The starting design is a nanobody modelled against a MafI family immunity protein from Mannheimia. It lies across a mostly helical face of the target, with CDR2 reaching the neighbouring loops, and CDR1, CDR3 and part of the framework resting on the helices.

Target: MKKLLRYLDRVLPIEDINNADDFINYQEYGIALELICVQLYEYDKAIDHHTKNLILELILDMNLNEELVDGIRLGDTPDSASVHASAI

Starting nanobody: EVQLQESGGGLVQAGGSLRLSCAASGSGVSIYSAGWYRQAPGKQREVVAVIYGNGNTKYVDSVKGRFTISRDNAKNTVYLQMNSLKPEDTAVYYCNVLVKSGRFSAEWGKGTLVTVSS

The two are predicted to dock like this:
């Protein structure tokens, strides 16, 4: 979980990363993972195939809804500010 | 904007029961998942019970068989039924919801005090 958050630090807003980290500190990994998935979809962020597979494995291990992963877009190498940073 | 209303706390004798409620309000509000957390005096906040988006539940071992988390999607309300209460259940109980109202957010309630007397 903490490894996944480090990959996502450049992809999701800091408030989402901090919220997920708080749930991890409470040892509530399922809510943290649901938050990550819904926010990746909400912000239309792309992640690589390895990261998406890791998320799916965690979803399956925690018996969460696999459909959370279906809406997450695959891409090359997402950044936390990828779209607007690349525009300059 | 999402607003949370917690209720149902109070003073109860050991062996008694309480039902906590956490109602979400807002334009087009929809709860995806929710949990109850508690903080006893001098202790860190701990998870008590969680209901995930698929309906699966999880409980801390000390409340299994005594507490039941549930939700009513039509009312956008999450419940914690607390039976066979013990003095060690005394804490401030906090609701947290993963909720959509336009956008998803994680929202915390203000907390409701539960006091269990021996």

Numbering runs sequentially along each chain, without an antibody scheme. All structures and outcomes here come from computer prediction, with no assay behind them.

## Trial 1: Ser33Lys

Binder Ser33, in CDR1, hydrogen bonds to target Glu34. In the Ser33Lys variant, predicted recognition of the target is far poorer, and no reliable pose emerges. Lysine beside glutamate looks attractive on paper, but its long side chain probably cannot fit where serine sits.

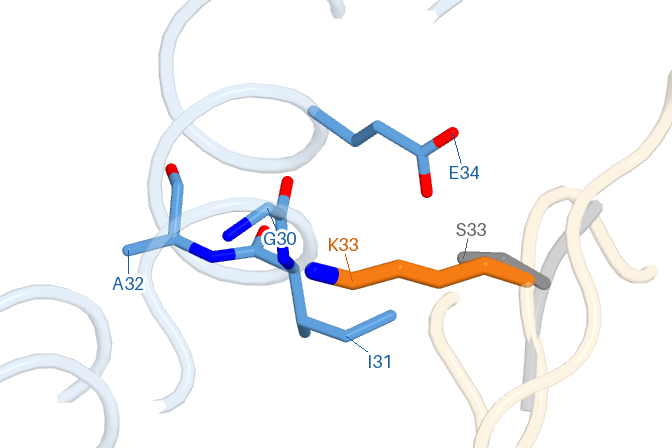
Ser33Lys overlaid on the lead's pose near target Gly30, Ile31, Ala32 and Glu34, with the old side chain gray, the new one orange and target residues blue. The close-ups each come from a single predicted structure, whose polar contacts are dashed; the discussion ignores those that don't recur across predictions.

## Trial 2: Arg103Trp

Binder Arg103, in CDR3, rests against target Glu42 and Tyr43 and hydrogen bonds to the latter. Introduced into the current lead, Arg103Trp produces essentially no change in predicted binding. Tryptophan touches both residues and reaches target His84, perhaps making up for the lost hydrogen bond. The starting design stays in front.

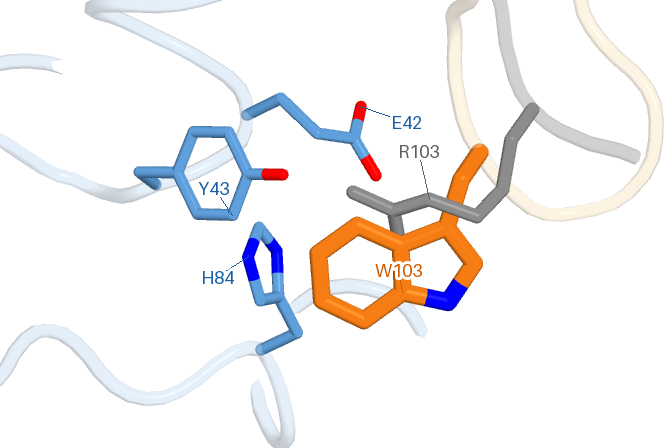
Arg103Trp with target Glu42, Tyr43 and His84.

## Trial 3: Lys100Arg/Phe104Tyr

In CDR3, Lys100 only grazes target Glu42, while Phe104 leans on target Val38. With Lys100Arg/Phe104Tyr, modelled binding stays about where it was. Arg100 forms a salt bridge with Glu42, and Tyr104 keeps Val38 while adding a backbone hydrogen bond with target Gln39. These polar contacts may barely repay the cost of displacing water. Neither swap is kept.

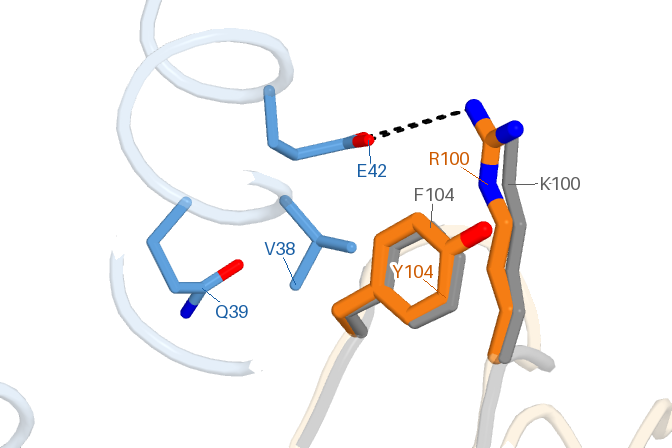
Lys100Arg/Phe104Tyr with target Val38, Gln39 and Glu42.

## Trial 4: Lys58Tyr/Phe104Met

Binder Lys58, in CDR2, makes a salt bridge with target Glu28, and Phe104 covers target Val38. Against the current lead, Lys58Tyr/Phe104Met is predicted to leave the nanobody a much poorer binder, with no dependable pose. Losing the positive charge, the aromatic ring at 104, or both could be responsible.

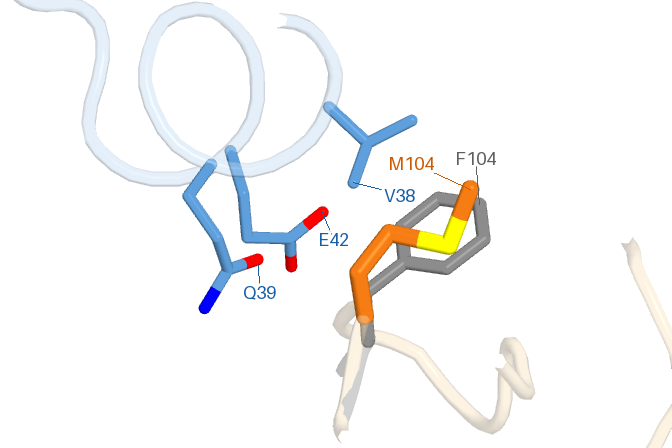
Phe104Met overlaid on the lead's pose beside target Val38, Gln39 and Glu42.

## Trial 5: Val50Lys/Asn54Ala

In CDR2, Val50 sits against target Glu28 and Ile31, and Asn54 hydrogen bonds to the backbone of target Asn63. The binder with Val50Lys/Asn54Ala is predicted to underperform the current lead badly, and cannot be placed with confidence. Lysine may be too long and charged to lie against Ile31, while alanine has no side chain group for the hydrogen bond. Their effects cannot be separated.

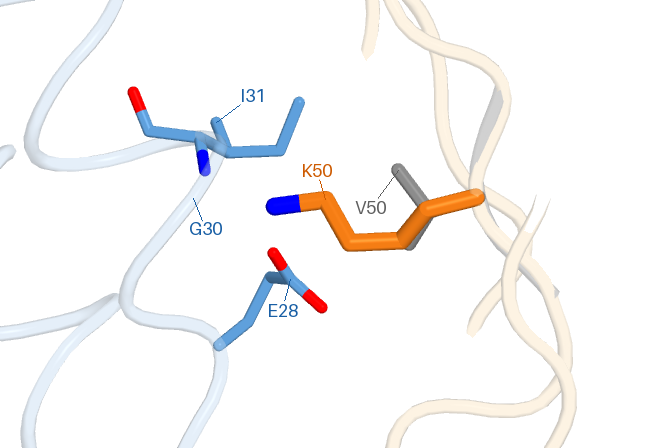
Val50Lys overlaid on the lead's pose near target Glu28, Gly30 and Ile31.

## Trial 6: Asn56Ser/Leu98Trp

Asn56 in CDR2 also hydrogen bonds to the target's Asn63 backbone, and Leu98 in CDR3 contacts target Glu34, Leu35 and Val38. In the Asn56Ser/Leu98Trp variant, predicted recognition is poorer.

Ser56 makes no lasting contact, while Trp98 spreads onto target Phe23 and Gln39 as well. Binder Lys100 and Arg103 gain salt bridges, but Asn54 loses its bond to Asn63, Tyr37 leaves Phe23, and Tyr32 moves from target Leu68 to Val38. The bulky ring may shift the binder just as the shorter serine loosens CDR2.

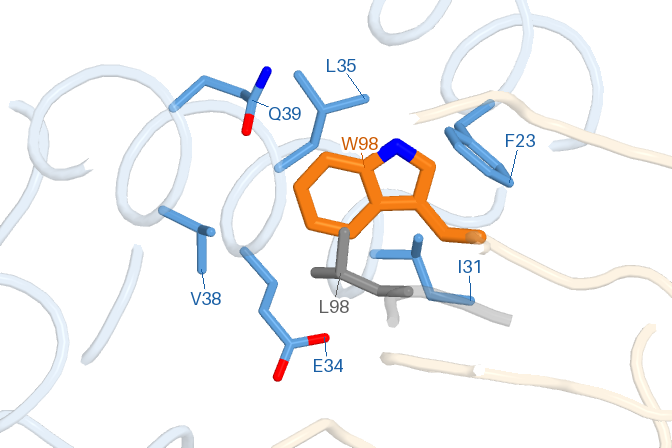
Leu98Trp with target Phe23, Ile31, Glu34, Leu35, Val38 and Gln39.

## Trial 7: Tyr52Lys

Tyr52 in CDR2 hydrogen bonds to target Glu28 and lies against it and Gly30, Ile31, Glu34 and Leu64. Tyr52Lys produces a large loss in predicted binding, leaving no trustworthy pose. Despite the nearby acids, this site seems to need a broad ring that can cover the surface at Gly30, which has no side chain.

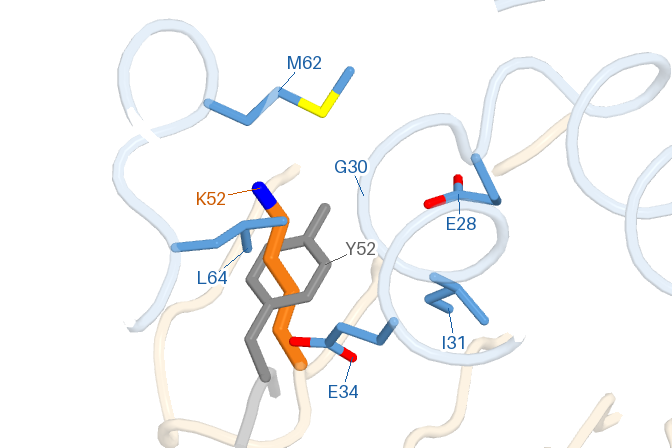
Tyr52Lys with target Glu28, Gly30, Ile31, Glu34, Met62 and Leu64.

## Trial 8: Lys58Arg/Leu98Ile

Binder Lys58 pairs with target Glu28, and Leu98 touches target Glu34, Leu35 and Val38. When it comes to Lys58Arg/Leu98Ile, modelled binding gets better.

Arg58 keeps the salt bridge and adds a hydrogen bond to the backbone of target Gln27, as its forked guanidinium group allows. Ile98 holds Glu34 and Leu35 but gives up Val38, and binder Ala106 now meets Leu35. Either swap could supply the gain, and both go into the new lead.

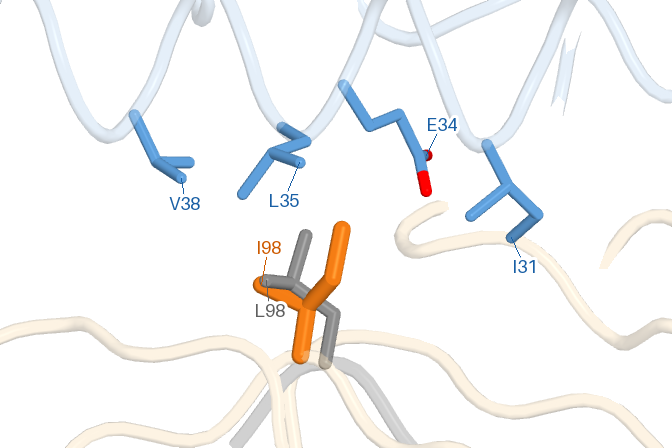
Leu98Ile with target Ile31, Glu34, Leu35 and Val38.

## Trial 9: Asn54Ile/Ser105Asp

Binder Asn54 bonds to the target's Asn63 backbone, whereas Ser105 in CDR3 has no consistent partner. Asn54Ile/Ser105Asp is predicted to make a much poorer binder, with an uncertain pose. Isoleucine cannot supply the side chain hydrogen bond, and an added negative charge may be unwelcome near this acidic face. Both are dropped.

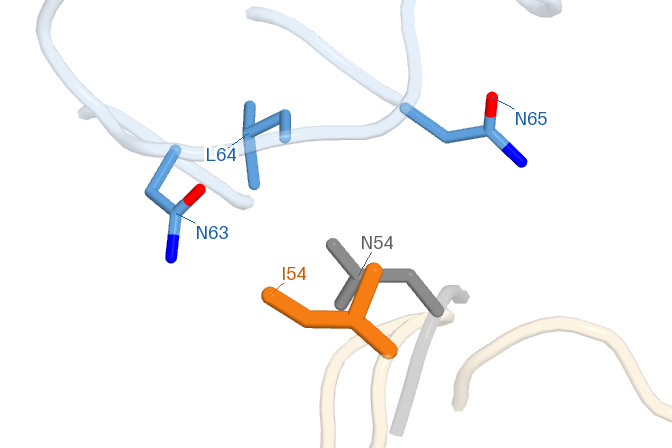
Asn54Ile with target Asn63, Leu64 and Asn65.

## Trial 10: Ala106Val

Ala106 in CDR3 touches only target Leu35. The binder with Ala106Val is predicted to outbind the current lead. Valine reaches target Asn19 and Phe23 along with Leu35, while binder Ile98 picks up target Ile31 and Arg103 hydrogen bonds to target Tyr43. The extra methyl groups probably fill a small gap in the hydrophobic patch. This single swap earns the credit and joins the lead.

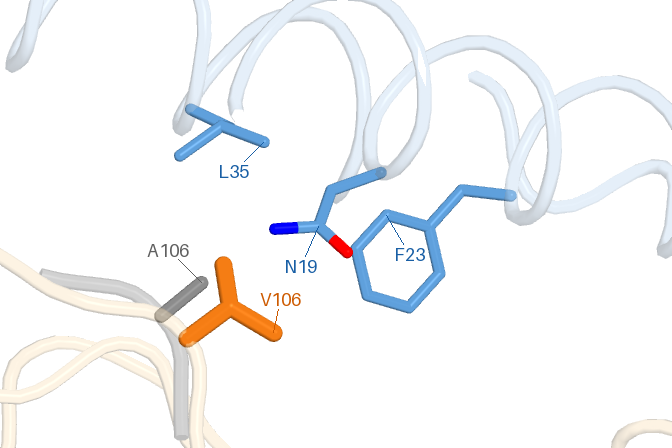
Ala106Val with target Asn19, Phe23 and Leu35.

## Trial 11: Ile98Glu

Binder Ile98 now nestles against target Ile31, Glu34 and Leu35. In the Ile98Glu variant, predicted recognition is far poorer, and no convincing pose is found. A carboxylate here would be buried among hydrophobic side chains and next to another acid, a likely double penalty.

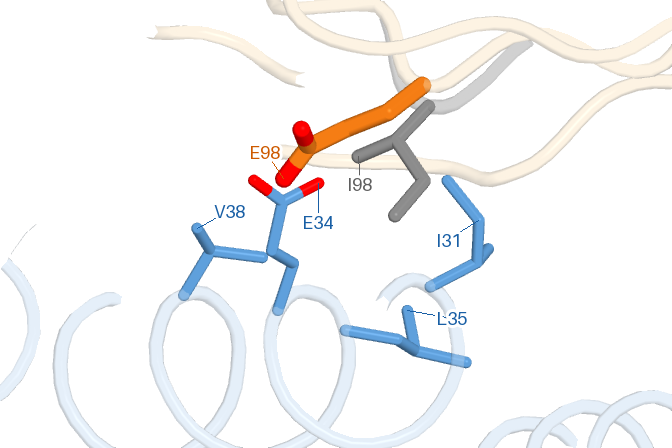
Ile98Glu overlaid on the lead's pose near target Ile31, Glu34, Leu35 and Val38.

## Trial 12: Tyr32Phe/Lys100Arg

Tyr32 in CDR1 rests on target Glu34 and Leu68, and binder Lys100 has no stable contact. Introduced into the current lead, Tyr32Phe/Lys100Arg produces no real change in predicted binding.

Phe32 adds target Val38, Arg100 again pairs with target Glu42, and Phe104 gains a backbone hydrogen bond with target Gln39. Meanwhile, binder Asn54 loses a contact with target Leu64. The tyrosine hydroxyl looks dispensable, and the salt bridge again brings no evident benefit. The lead is unchanged.

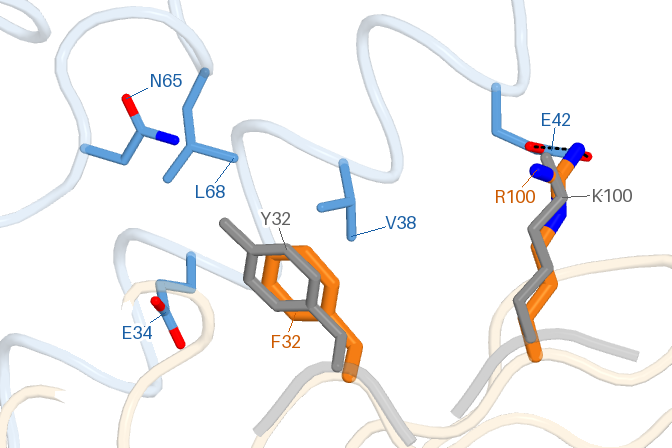
Tyr32Phe/Lys100Arg with target Glu34, Val38, Glu42, Asn65 and Leu68.

## Trial 13: Tyr52Leu/Asn54Tyr

Binder Tyr52 spans the target from Glu28 to Leu64, while Asn54 touches Leu64 and bonds to the Asn63 backbone. With Tyr52Leu/Asn54Tyr, modelled binding gets much worse.

Leu52 retains Gly30, Ile31 and Glu34 but loses Glu28 and Leu64. Tyr54 abandons its old partners for target Asn65 and Leu68. Binder Ser33 also loses its bond to Glu34, and Tyr37 leaves target Phe23. New contacts elsewhere apparently cannot replace this polar network, so neither swap is kept.

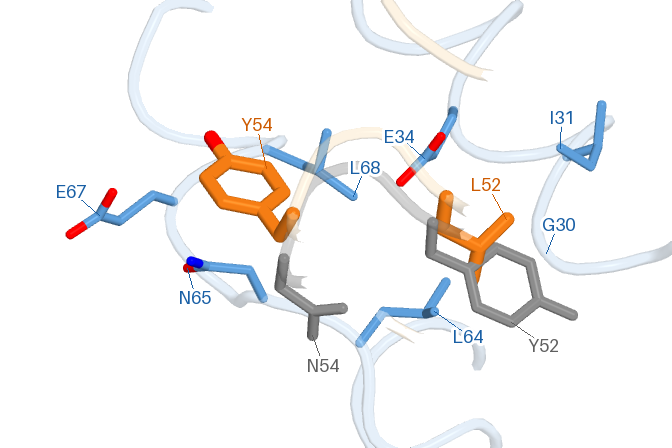
Tyr52Leu/Asn54Tyr with target Gly30, Ile31, Glu34, Leu64, Asn65, Glu67 and Leu68.

## Trial 14: Tyr32Phe/Ser33Asn

In CDR1, Tyr32 contacts target Glu34 and Leu68, and Ser33 hydrogen bonds to Glu34. Against the current lead, Tyr32Phe/Ser33Asn is predicted to give a better binder.

Phe32 again adds target Val38, and Asn33 keeps the hydrogen bond while reaching target Ile31. Binder Val47 meets target Glu28, although Ile98 lets go of Ile31 and Glu34, and Asn54 of Leu64. Since Phe32 brought no gain alongside Arg100, asparagine's snugger fit is a plausible cause, but it is not tested alone. Both swaps carry forward.

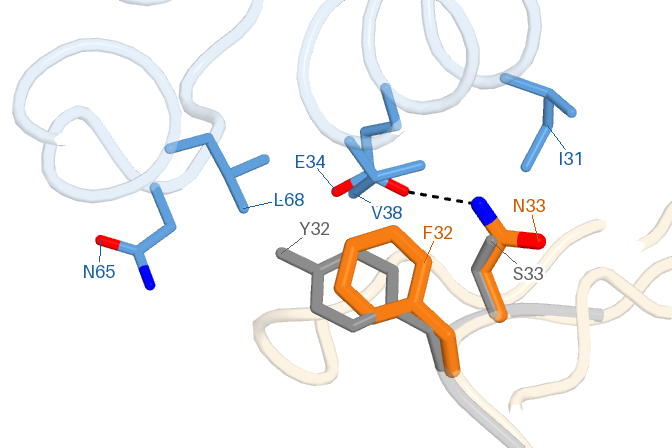
Tyr32Phe/Ser33Asn with target Ile31, Glu34, Val38, Asn65 and Leu68.

## Trial 15: Phe104Tyr

Binder Phe104 still lies on target Val38. The binder with Phe104Tyr is predicted to roughly match the current lead. Tyrosine keeps Val38 and adds target Glu42, which suggests that the ring does the work and the hydroxyl is merely tolerated. Phenylalanine stays.

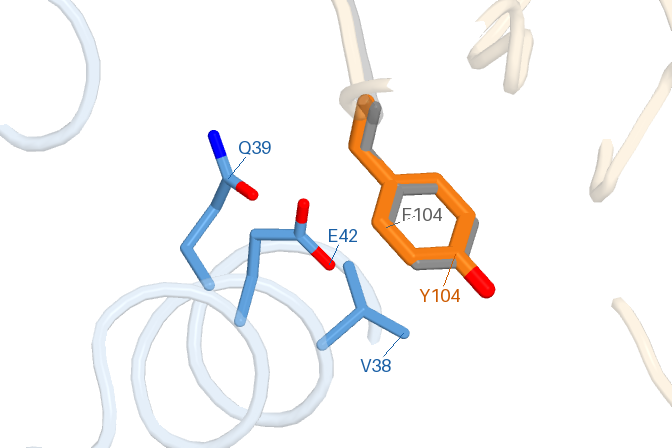
Phe104Tyr with target Val38, Gln39 and Glu42.

## Trial 16: Val50Tyr/Val106Tyr

Binder Val50 contacts target Glu28 and Ile31, and Val106 contacts target Asn19, Phe23 and Leu35. In the Val50Tyr/Val106Tyr variant, predicted recognition is far poorer, with no reliable pose. Both sites probably have room for a valine but little more, though one oversized ring could explain the whole loss.

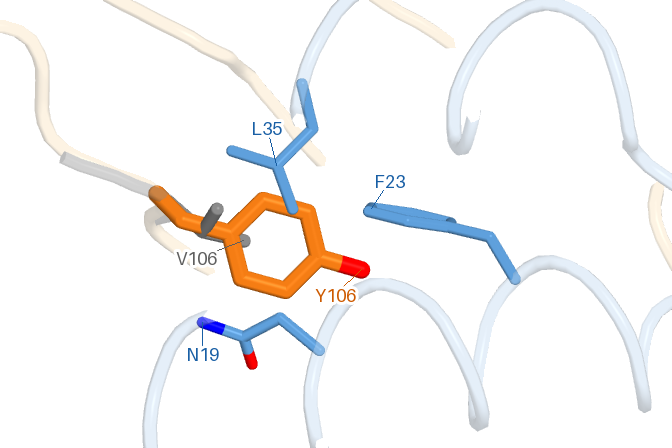
Val106Tyr overlaid on the lead's pose near target Asn19, Phe23 and Leu35.

## What this target wants

The best design comes from trial 14 and carries Tyr32Phe/Ser33Asn/Lys58Arg/Leu98Ile/Ala106Val. It has a confidently modelled interface and is predicted to bind far better than the start.

Final nanobody: EVQLQESGGGLVQAGGSLRLSCAASGSGVSIFNAGWYRQAPGKQREVVAVIYGNGNTRYVDSVKGRFTISRDNAKNTVYLQMNSLKPEDTAVYYCNVIVKSGRFSVEWGKGTLVTVSS

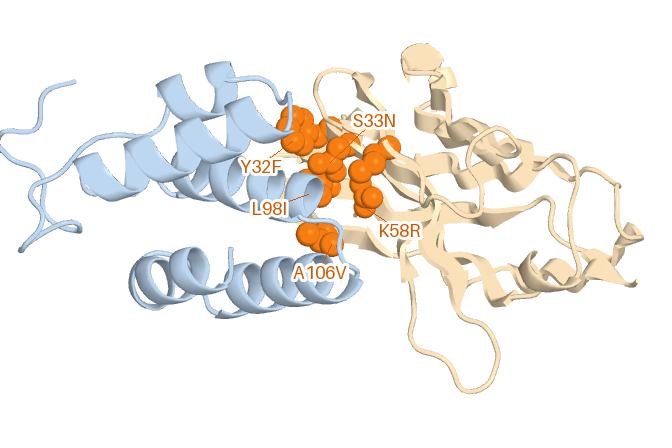
The final complex, with the target pale blue, the binder pale orange and the side chains that differ from the start as orange spheres.

The predictions favor compact hydrophobic side chains against the target's Phe23, Ile31 and Leu35 patch: valine at binder positions 50 and 106, and isoleucine or leucine at 98. Aromatic rings at 32 and 104 cover target Val38, with or without a hydroxyl. Framework Tyr37, Arg45 and Trp108 meet the target around Phe23 and Tyr26, but are never varied.

On the polar side, the models favor Tyr52 across target Gly30, a short hydrogen bonding residue such as asparagine at 33 for target Glu34, and a positive charge at 58, here arginine, for target Glu28. Asn54 and Asn56 hold the target's Asn63 backbone, and every variant replacing either fares worse, though always alongside another swap.

The predictions argue against lysine at 33 or 52 and glutamate at 98 and, less directly, against lysine at 50 and large rings at 50, 98 or 106. Extra contacts around target Glu42 bring no evident gain. What they reward is a modest change in shape that preserves the existing hydrogen bonds.